The starting design is a 119-residue nanobody (VHH) modelled against hisA1 from Ruegeria sp., or 1-(5-phosphoribosyl)-5-[(5-phosphoribosylamino)methylideneamino] imidazole-4-carboxamide isomerase 1. All the structures and binding effects described here are computed, not measured.

Target sequence: MMIYPTMELLDGRCVTLDKGNLDAPMIWHVDPVETAKGFAEAGAEWMHLTDFNALQGDSSNQDLVEELIRTAGLPIQLGGGIRSREQAEFWIEKGVGRVVIGTMAAYDPAAVAELAKYYPDQVVLAVDVWQGQVMTEGWRKSGAWTPEAFVKAFGNAPFAGILVTDIDSDMSDLDAQLGLISGLAEQAHSPVIASGVVRSKDDISRLKYLPNISGALVGRALFNKTITLEEAMETAQPNPEPVAEFL

Starting nanobody: EVQLVESGGGLVQPGGSLTLSCAASGFTVSSNYLAWYRQAPGKKRELVAGITQGGNTTSRDSVRGRFTISRDNAKNSVYLQMNSLRAEDTAVYYCVTYTQEGFKIFDYWGQGTLVTVSS

The two are predicted to dock like this:
């Protein structure tokens, strides 16, 4: 299972948002570029990057994101404010590894399915869920879609991954989050990436045995030092030992 | 004690230039994120430009290419060079830094300096 060390940017700072709340971010006192280089040095194969200014239509982080793409030393999957083919192509041309698309996919599924066909392995579908509804516009609007109908609408479109986030559940309701993610993974034709569910290495151990879960985002737990990136990647290794005794 | 003191605000004509200064004490500017925010009358505070610990910058799209944030480690100061000023740039400008103790975030704001762009 792939571990995606995850960075979220607001006003040039690494942040964690509680249920998408932009008014009270948890700000991590770290340098974004040095942090991303640290992900590469630890041996991560990918990182995930969310630009919360871009989600609001604010390009304030653009120069910082371009610097991260050039210097982090690993491929980046980038989300935030990608609402047209032209915006997706802009970032692909800047050298981003993958674009993560949610709002555009909710409003124009056919265009995003075509984009995934045109750019193989470069388009990730974002499925952000609040109270059984797909959320759009930086988690500020309830969409017209259930998660199941949304994933089904794309048929066999060749996404690099389907990124599933349950915004509504707090971290104490992990079984409900895993139920949603597992349910969508059963019907998906692309690998599912779990978001917002890793608090410790035990959560990684649970995820890696679920069918069609190809990866997990690890953000807050890295920054608050609950788990190291090396521990996360080691725990995610597909190398289970047989247990000689079961009870 | 963390303190930030802004200076360099004033009245300027459209197309003019100003340099804002932020003198920091209680920390080193190279070890912290610093930013300039502004607040126009009746509007929310908004980011103008920020500089990371590593020296990378962010800037609001409307000022990109006109405003430049920089720092001087020897003077423990941060600057905002403002060029090609417009009436829309009229606001109180604040210097801001953040510190973290465990999971608690502490923000520190200067008192602000007024910039007025008027013919």
């Amino acid at each position: 299972m792939m571990i995606y060390p995850t960075m979220e940017l607001l006003d040039g700072r690494c942040v964690t948002l509680d249920k998408g709340n932009l008014d009270a971010p948890m700000i991590w006192h770290v340098d974004p570029v040095e942090t991303a280089k640290g992900f590469a040095e630890a041996g991560a194969e990918w990182m995930h990057l969310t630009d919360f200014n871009a989600l609001q239509g604010d390009s304030s982080n653009q120069d910082l994101v371009e610097e991260l793409i050039r210097t982090a030393g690993l491929p980046i999957q980038l989300g935030g404010g990608i609402r047209s083919r032209e915006q997706a192509e802009f970032w692909i041309e800047k050298g981003v590894g993958r674009v993560v698309i949610g709002t555009m996919a909710a409003y124009d599924p056919a265009a995003v399915a075509e984009l995934a066909k045109y750019y193989p392995d470069q388009v990730v579908l974002a499925v952000d869920v609040w109270q059984g509804q797909v959320m759009t516009e930086g988690w500020r609007k309830s969409g017209a879609w259930t998660p199941e109908a949304f994933v089904k609408a794309f048929g066999n479109a060749p996404f690099a991954g389907i990124l599933v986030t349950d915004i509504d559940s707090d971290m104490s309701d992990l079984d409900a989050q895993l139920g949603l993610i597992s349910g969508l993974a059963e019907q998906a034709h692309s690998p599912v990436i779990a978001s917002g569910v890793v608090r410790s290495k035990d959560d990684i151990s649970r995820l890696k045995y679920l069918p069609n879960i190809s990866g997990a985002l690890v953000g807050r737990a890295l920054f608050n030092k609950t788990i190291t990136l090396e521990e996360a990647m080691e725990t995610a290794q597909p190398n289970p030992e047989p247990v000689a005794e079961f009870l | 004690e963390v303190q930030l003191v802004e200076s360099g605000g004033g009245l300027v004509q459209p197309g003019g230039s100003l340099t804002l200064s932020c003198a920091a004490s209680g920390f080193t500017v190279s070890s912290n994120y610093l930013a300039w925010y502004r607040q126009a009358p009746g509007k929310k505070r908004e980011l103008v430009a920020g500089i990371t610990q590593g020296g990378n910058t962010t800037s609001r799209d409307s000022v990109r290419g006109r405003f430049t944030i920089s720092r001087d480690n020897a003077k423990n100061s941060v600057y905002l060079q403002m060029n090609s000023l417009r009436a829309e740039d009229t606001a109180v400008y604040y210097c801001v830094t953040y510190t973290q103790e465990g999971f608690k975030i502490f923000d520190y704001w200067g008192q602000g300096t007024l910039v007025t762009v008027s013919s």

Numbering runs sequentially along each chain, with no antibody scheme applied. The nanobody sits mostly on loops of the target. Its CDR3 lies along target M26 to H29, using Y98, Q100, F103 and I105, while S31 and N32 of CDR1 also meet target H29. Binder Y33, Y37 and L47 gather around target D11. CDR2 hydrogen bonds to target D31 and pairs backbone to backbone with target S60, and framework R64 forms a salt bridge with target D63.

Each mutant is compared with the baseline, meaning the best design up to that point.

## Mutant 1: N56Y

The predicted binding call for N56Y is much weaker than the baseline. N56 is in CDR2, where it only grazes target V33, L64 and E67. With tyrosine there, the nanobody can no longer be placed reliably on the target. A lightly engaged position can look like spare room, but a large ring may simply not fit against these helical residues. The edit is dropped.

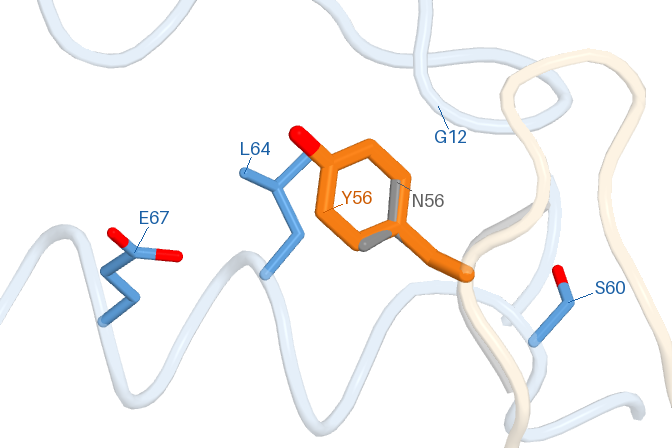
N56Y with the previous binder superposed on the mutant, showing the old side chain in gray, the new one in orange, and target G12, S60, L64 and E67 in blue. Dashes in these pictures mark polar contacts in a single prediction; the discussion ignores those that don't recur across predictions.

## Mutant 2: F103L

F103L is expected to weaken binding sharply. In CDR3, F103 rests against target M26, W28 and N224. Leucine keeps the hydrophobic character but is shorter and lacks the flat ring, and the mutant has no trustworthy docked arrangement. Being greasy is apparently not enough at this position, so the baseline keeps F103.

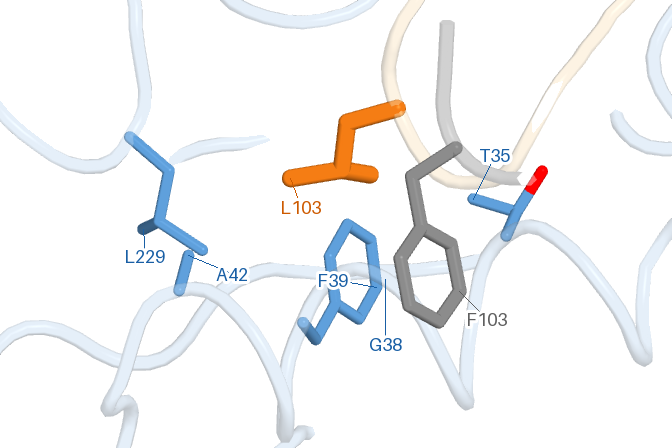
F103L with the previous binder superposed, alongside target T35, G38, F39, A42 and L229.

## Mutant 3: N56S

The N56S change is predicted to help binding. Where asparagine only brushed the target, serine makes a hydrogen bond to target E67, although binder D61 stops packing against target S59. A hydroxyl is a good donor for a carboxylate, and together with the tyrosine result this suggests that the site suits one on a short side chain. N56S enters the baseline.

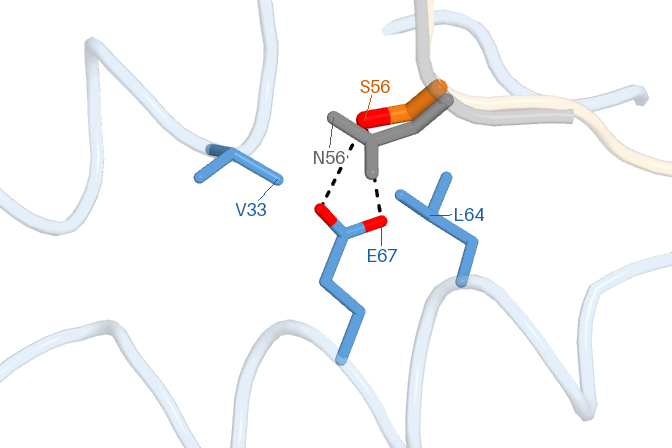
N56S beside target V33, L64 and E67.

## Mutant 4: S59Y

Our model estimates that S59Y diminishes binding. Binder S59, in CDR2, shares a backbone-to-backbone hydrogen bond with target S60, whereas Y59 makes only glancing contact with it. Even a main-chain bond can depend on the side chain: the ring probably shifts the backbone out of position. S59 stays.

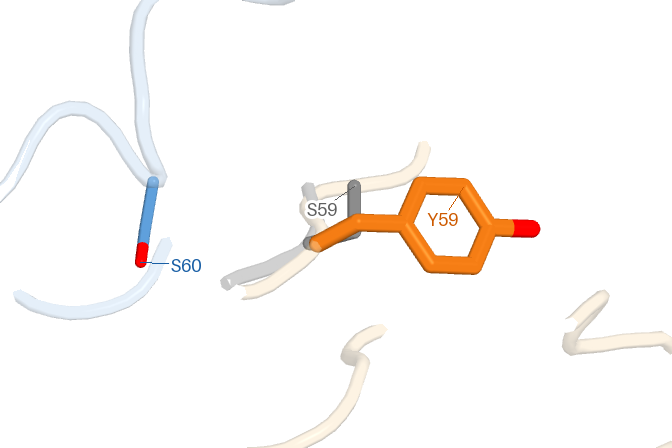
S59Y beside target S60.

## Mutant 5: F103T

For F103T, the computed call is a large loss of binding relative to the baseline. Here the F103 ring lies against target W28 and N224, and replacing it leaves no dependable model of the complex. Threonine is small and branches close to the backbone, so it plausibly cannot reach those residues. The edit is not kept.

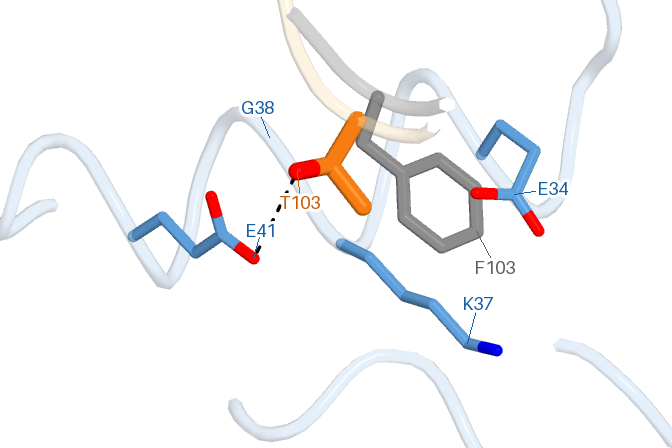
F103T with the previous binder superposed, alongside target E34, K37, G38 and E41.

## Mutant 6: Y98W

Y98W is expected to weaken binding greatly. Y98 in CDR3 does two jobs, hydrogen bonding to target R13 while packing against R13 and I27. Tryptophan is still aromatic, but it is wider and has no hydroxyl to accept a bond from arginine. The mutant's placement is too uncertain to say which difference matters more. The baseline retains Y98.

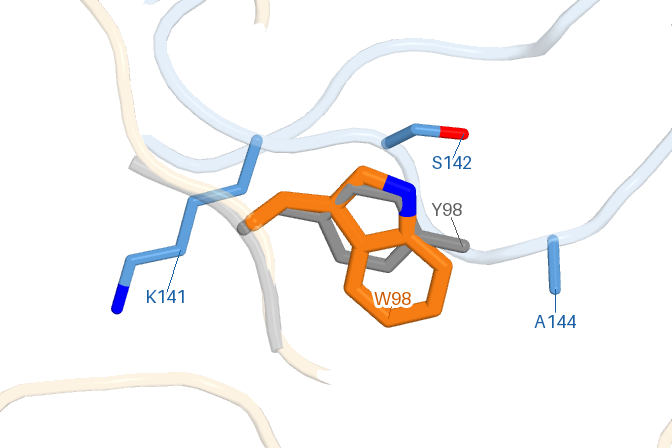
Y98W with the previous binder superposed, alongside target K141, S142 and A144.

## Mutant 7: F103I

The F103I change badly hurts predicted binding. It removes the ring that meets target W28 and N224, and no convincing complex emerges. Isoleucine thus joins leucine and threonine, which suggests that shorter, branched side chains cannot stand in for phenylalanine here, whatever their polarity. The baseline is unchanged.

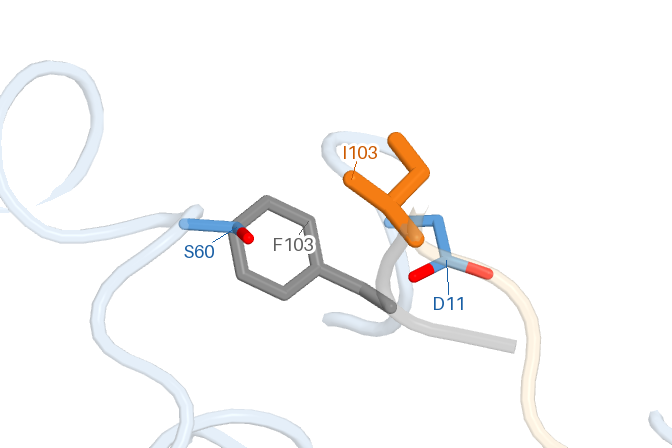
F103I with the previous binder superposed, alongside target D11 and S60.

## Mutant 8: K104A

Our model estimates that K104A severely diminishes binding. K104 in CDR3 has no consistent contact with the target, yet the alanine mutant fails to dock with any certainty. The contacts do not explain this. Lysine might support the loop's shape or charge balance, but that is conjecture. K104 stays.

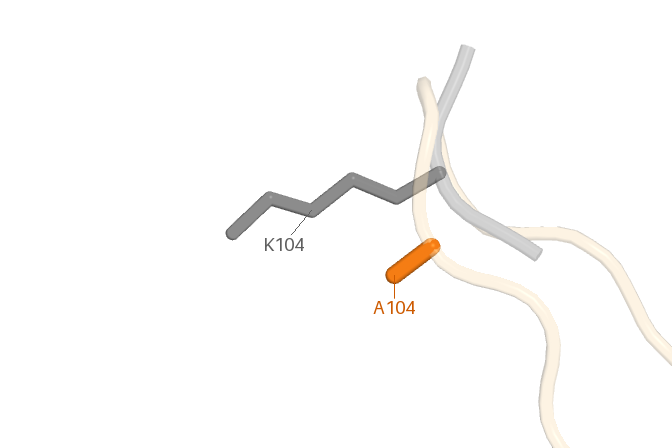
K104A, with no target residue near enough to be drawn.

## Mutant 9: F103E

The predicted call for F103E is improved binding over the baseline. The ring's packing against target W28 and N224 gives way to a salt bridge with target R220 and contact with M26. Glutamate's methylene groups can lie along a nonpolar surface while its carboxylate reaches the arginine. That charge pairing, which leucine, threonine and isoleucine cannot offer, probably more than repays the loss of the ring. F103E is carried forward with N56S.

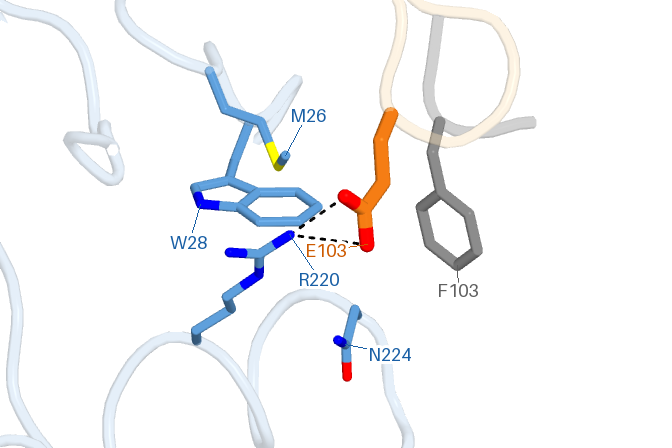
F103E among target M26, W28, R220 and N224.

## Mutant 10: E103A

E103A is expected to weaken binding by a wide margin. Alanine loses both the salt bridge to target R220 and the packing against M26, and finds no lasting partner of its own.

Other parts of the interface shift too. Binder Q53 and Y98 lose their packing against target D31 and I27, respectively, and binder D61 loses its hydrogen bond to target S59. New contacts from binder Y33 to target D11 and from binder R64 to target Q62 evidently do not compensate. This supports the idea that glutamate contributes something itself, beyond removing the ring. E103 is retained.

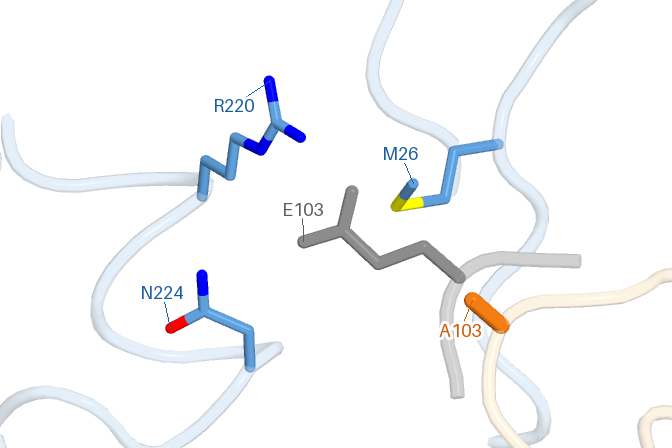
E103A with target M26, R220 and N224.

## Mutant 11: I105T

The I105T change is predicted to help binding a great deal. I105 in CDR3 leans on target M26 and I27. Threonine keeps the I27 packing and adds a hydrogen bond to that residue's backbone. Nearby, binder Q100 takes over from E103 in contacting target M26.

Both isoleucine and threonine are beta-branched, so the likely advantage is a similar shape that now carries a hydroxyl. Even a hydrophobic stretch of loop has main-chain groups available for bonding. I105T joins N56S/F103E in the baseline.

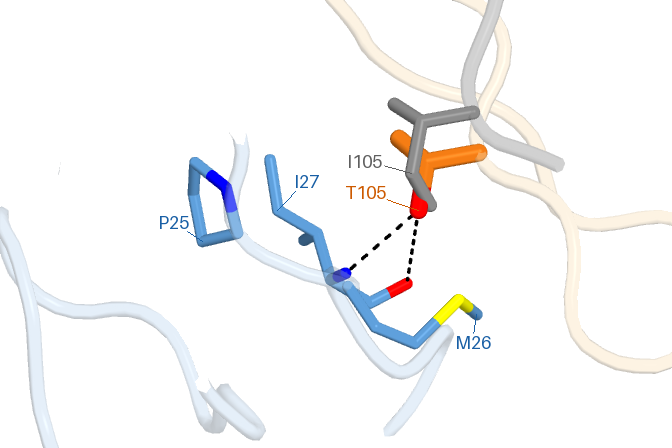
I105T beside target P25, M26 and I27.

## Mutant 12: S59L

Our model estimates that S59L leaves binding about the same. Leucine preserves the main-chain hydrogen bond to target S60, and neighbouring binder T58 trades contact with target G12 for contact with S60. Set against S59Y, this suggests that the side chain can vary provided the backbone pairing survives. With no clear gain, the baseline keeps serine.

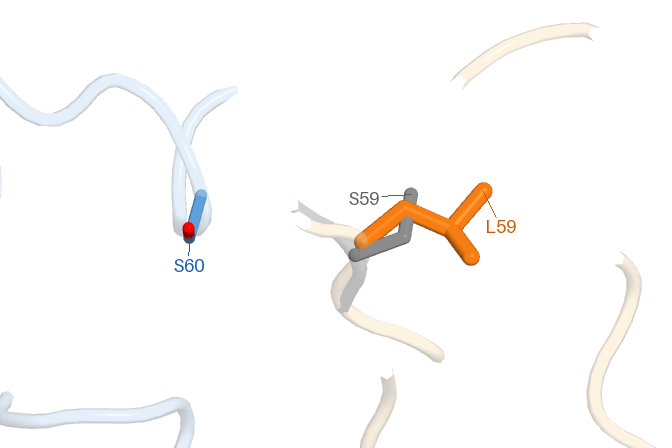
S59L beside target S60.

## Mutant 13: Q53H

For Q53H, the computed call is weaker binding than the baseline. Q53 in CDR2 hydrogen bonds to the backbone of target V30 and rests against D31. Histidine keeps both interactions, adds a hydrogen bond to target H29, and packs against H29 and V30.

The cost appears elsewhere: binder Y33 and T58 both lose contact with target G12, and the backbone bond between binder S59 and target S60 disappears. Accommodating the ring may tilt the nanobody, giving up more across the interface than it gains locally. Q53 stays.

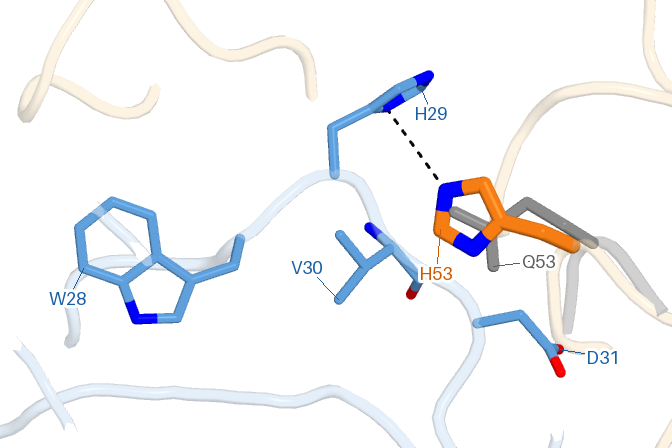
Q53H with target W28, H29, V30 and D31.

## Mutant 14: Q100W

Q100W is expected to weaken binding. Q100 in CDR3 lies across target M26, W28 and H29 and hydrogen bonds to the H29 backbone. Tryptophan packs against and hydrogen bonds to H29 alone. Meanwhile, binder S31 and N32 lose their hold on H29, and Y33 comes away from target G12. The bulky indole seems to engage H29 at the expense of CDR1, and the edit is dropped.

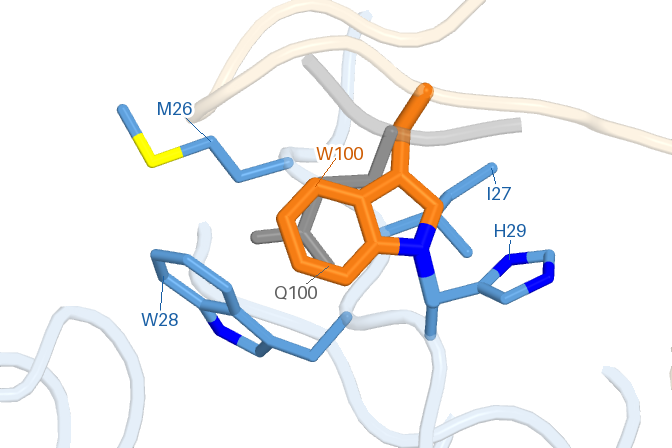
Q100W with target M26, I27, W28 and H29.

## The resulting design and what the target favors

The best design in the series is N56S/F103E/I105T. It is predicted to bind far better than the starting nanobody, and its interface is modelled with confidence.

Final sequence: EVQLVESGGGLVQPGGSLTLSCAASGFTVSSNYLAWYRQAPGKKRELVAGITQGGSTTSRDSVRGRFTISRDNAKNSVYLQMNSLRAEDTAVYYCVTYTQEGEKTFDYWGQGTLVTVSS

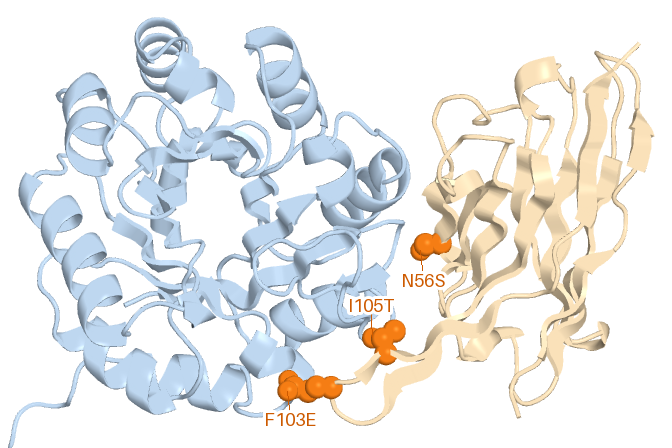
The whole final complex, with the target in pale blue, the binder in pale orange, and the side chains of N56S/F103E/I105T as orange spheres.

The predictions favor a binder that follows the target's M26 to D31 loop closely and bonds to its backbone. Threonine at binder position 105 does this at target I27, glutamine at 100 at H29, and glutamine at 53 at V30. Around them, the modelled interface rests on binder S31 and N32 at target H29, T52 and G54 at target D31, and Y33, Y37 and L47 at target D11.

They also favor well-placed partners for the target's charged side chains: a small hydroxyl residue at binder 56 for E67, tyrosine at 98 for R13, and glutamate at 103 for R220. In the final model, that glutamate also lies against target W28 and N224 and hydrogen bonds to N224. Binder R64 keeps its salt bridge to target D63, though no mutant tests it. Binder position 59 accepts serine or leucine, both of which preserve the backbone pairing, and K104 is best left alone despite having no steady contact.

What the predictions disfavor is a short or branched aliphatic side chain or threonine at 103, tryptophan at 98, and new rings at 53, 56, 59 or 100. On this surface, a polar group with the right reach is expected to do more for binding than added bulk.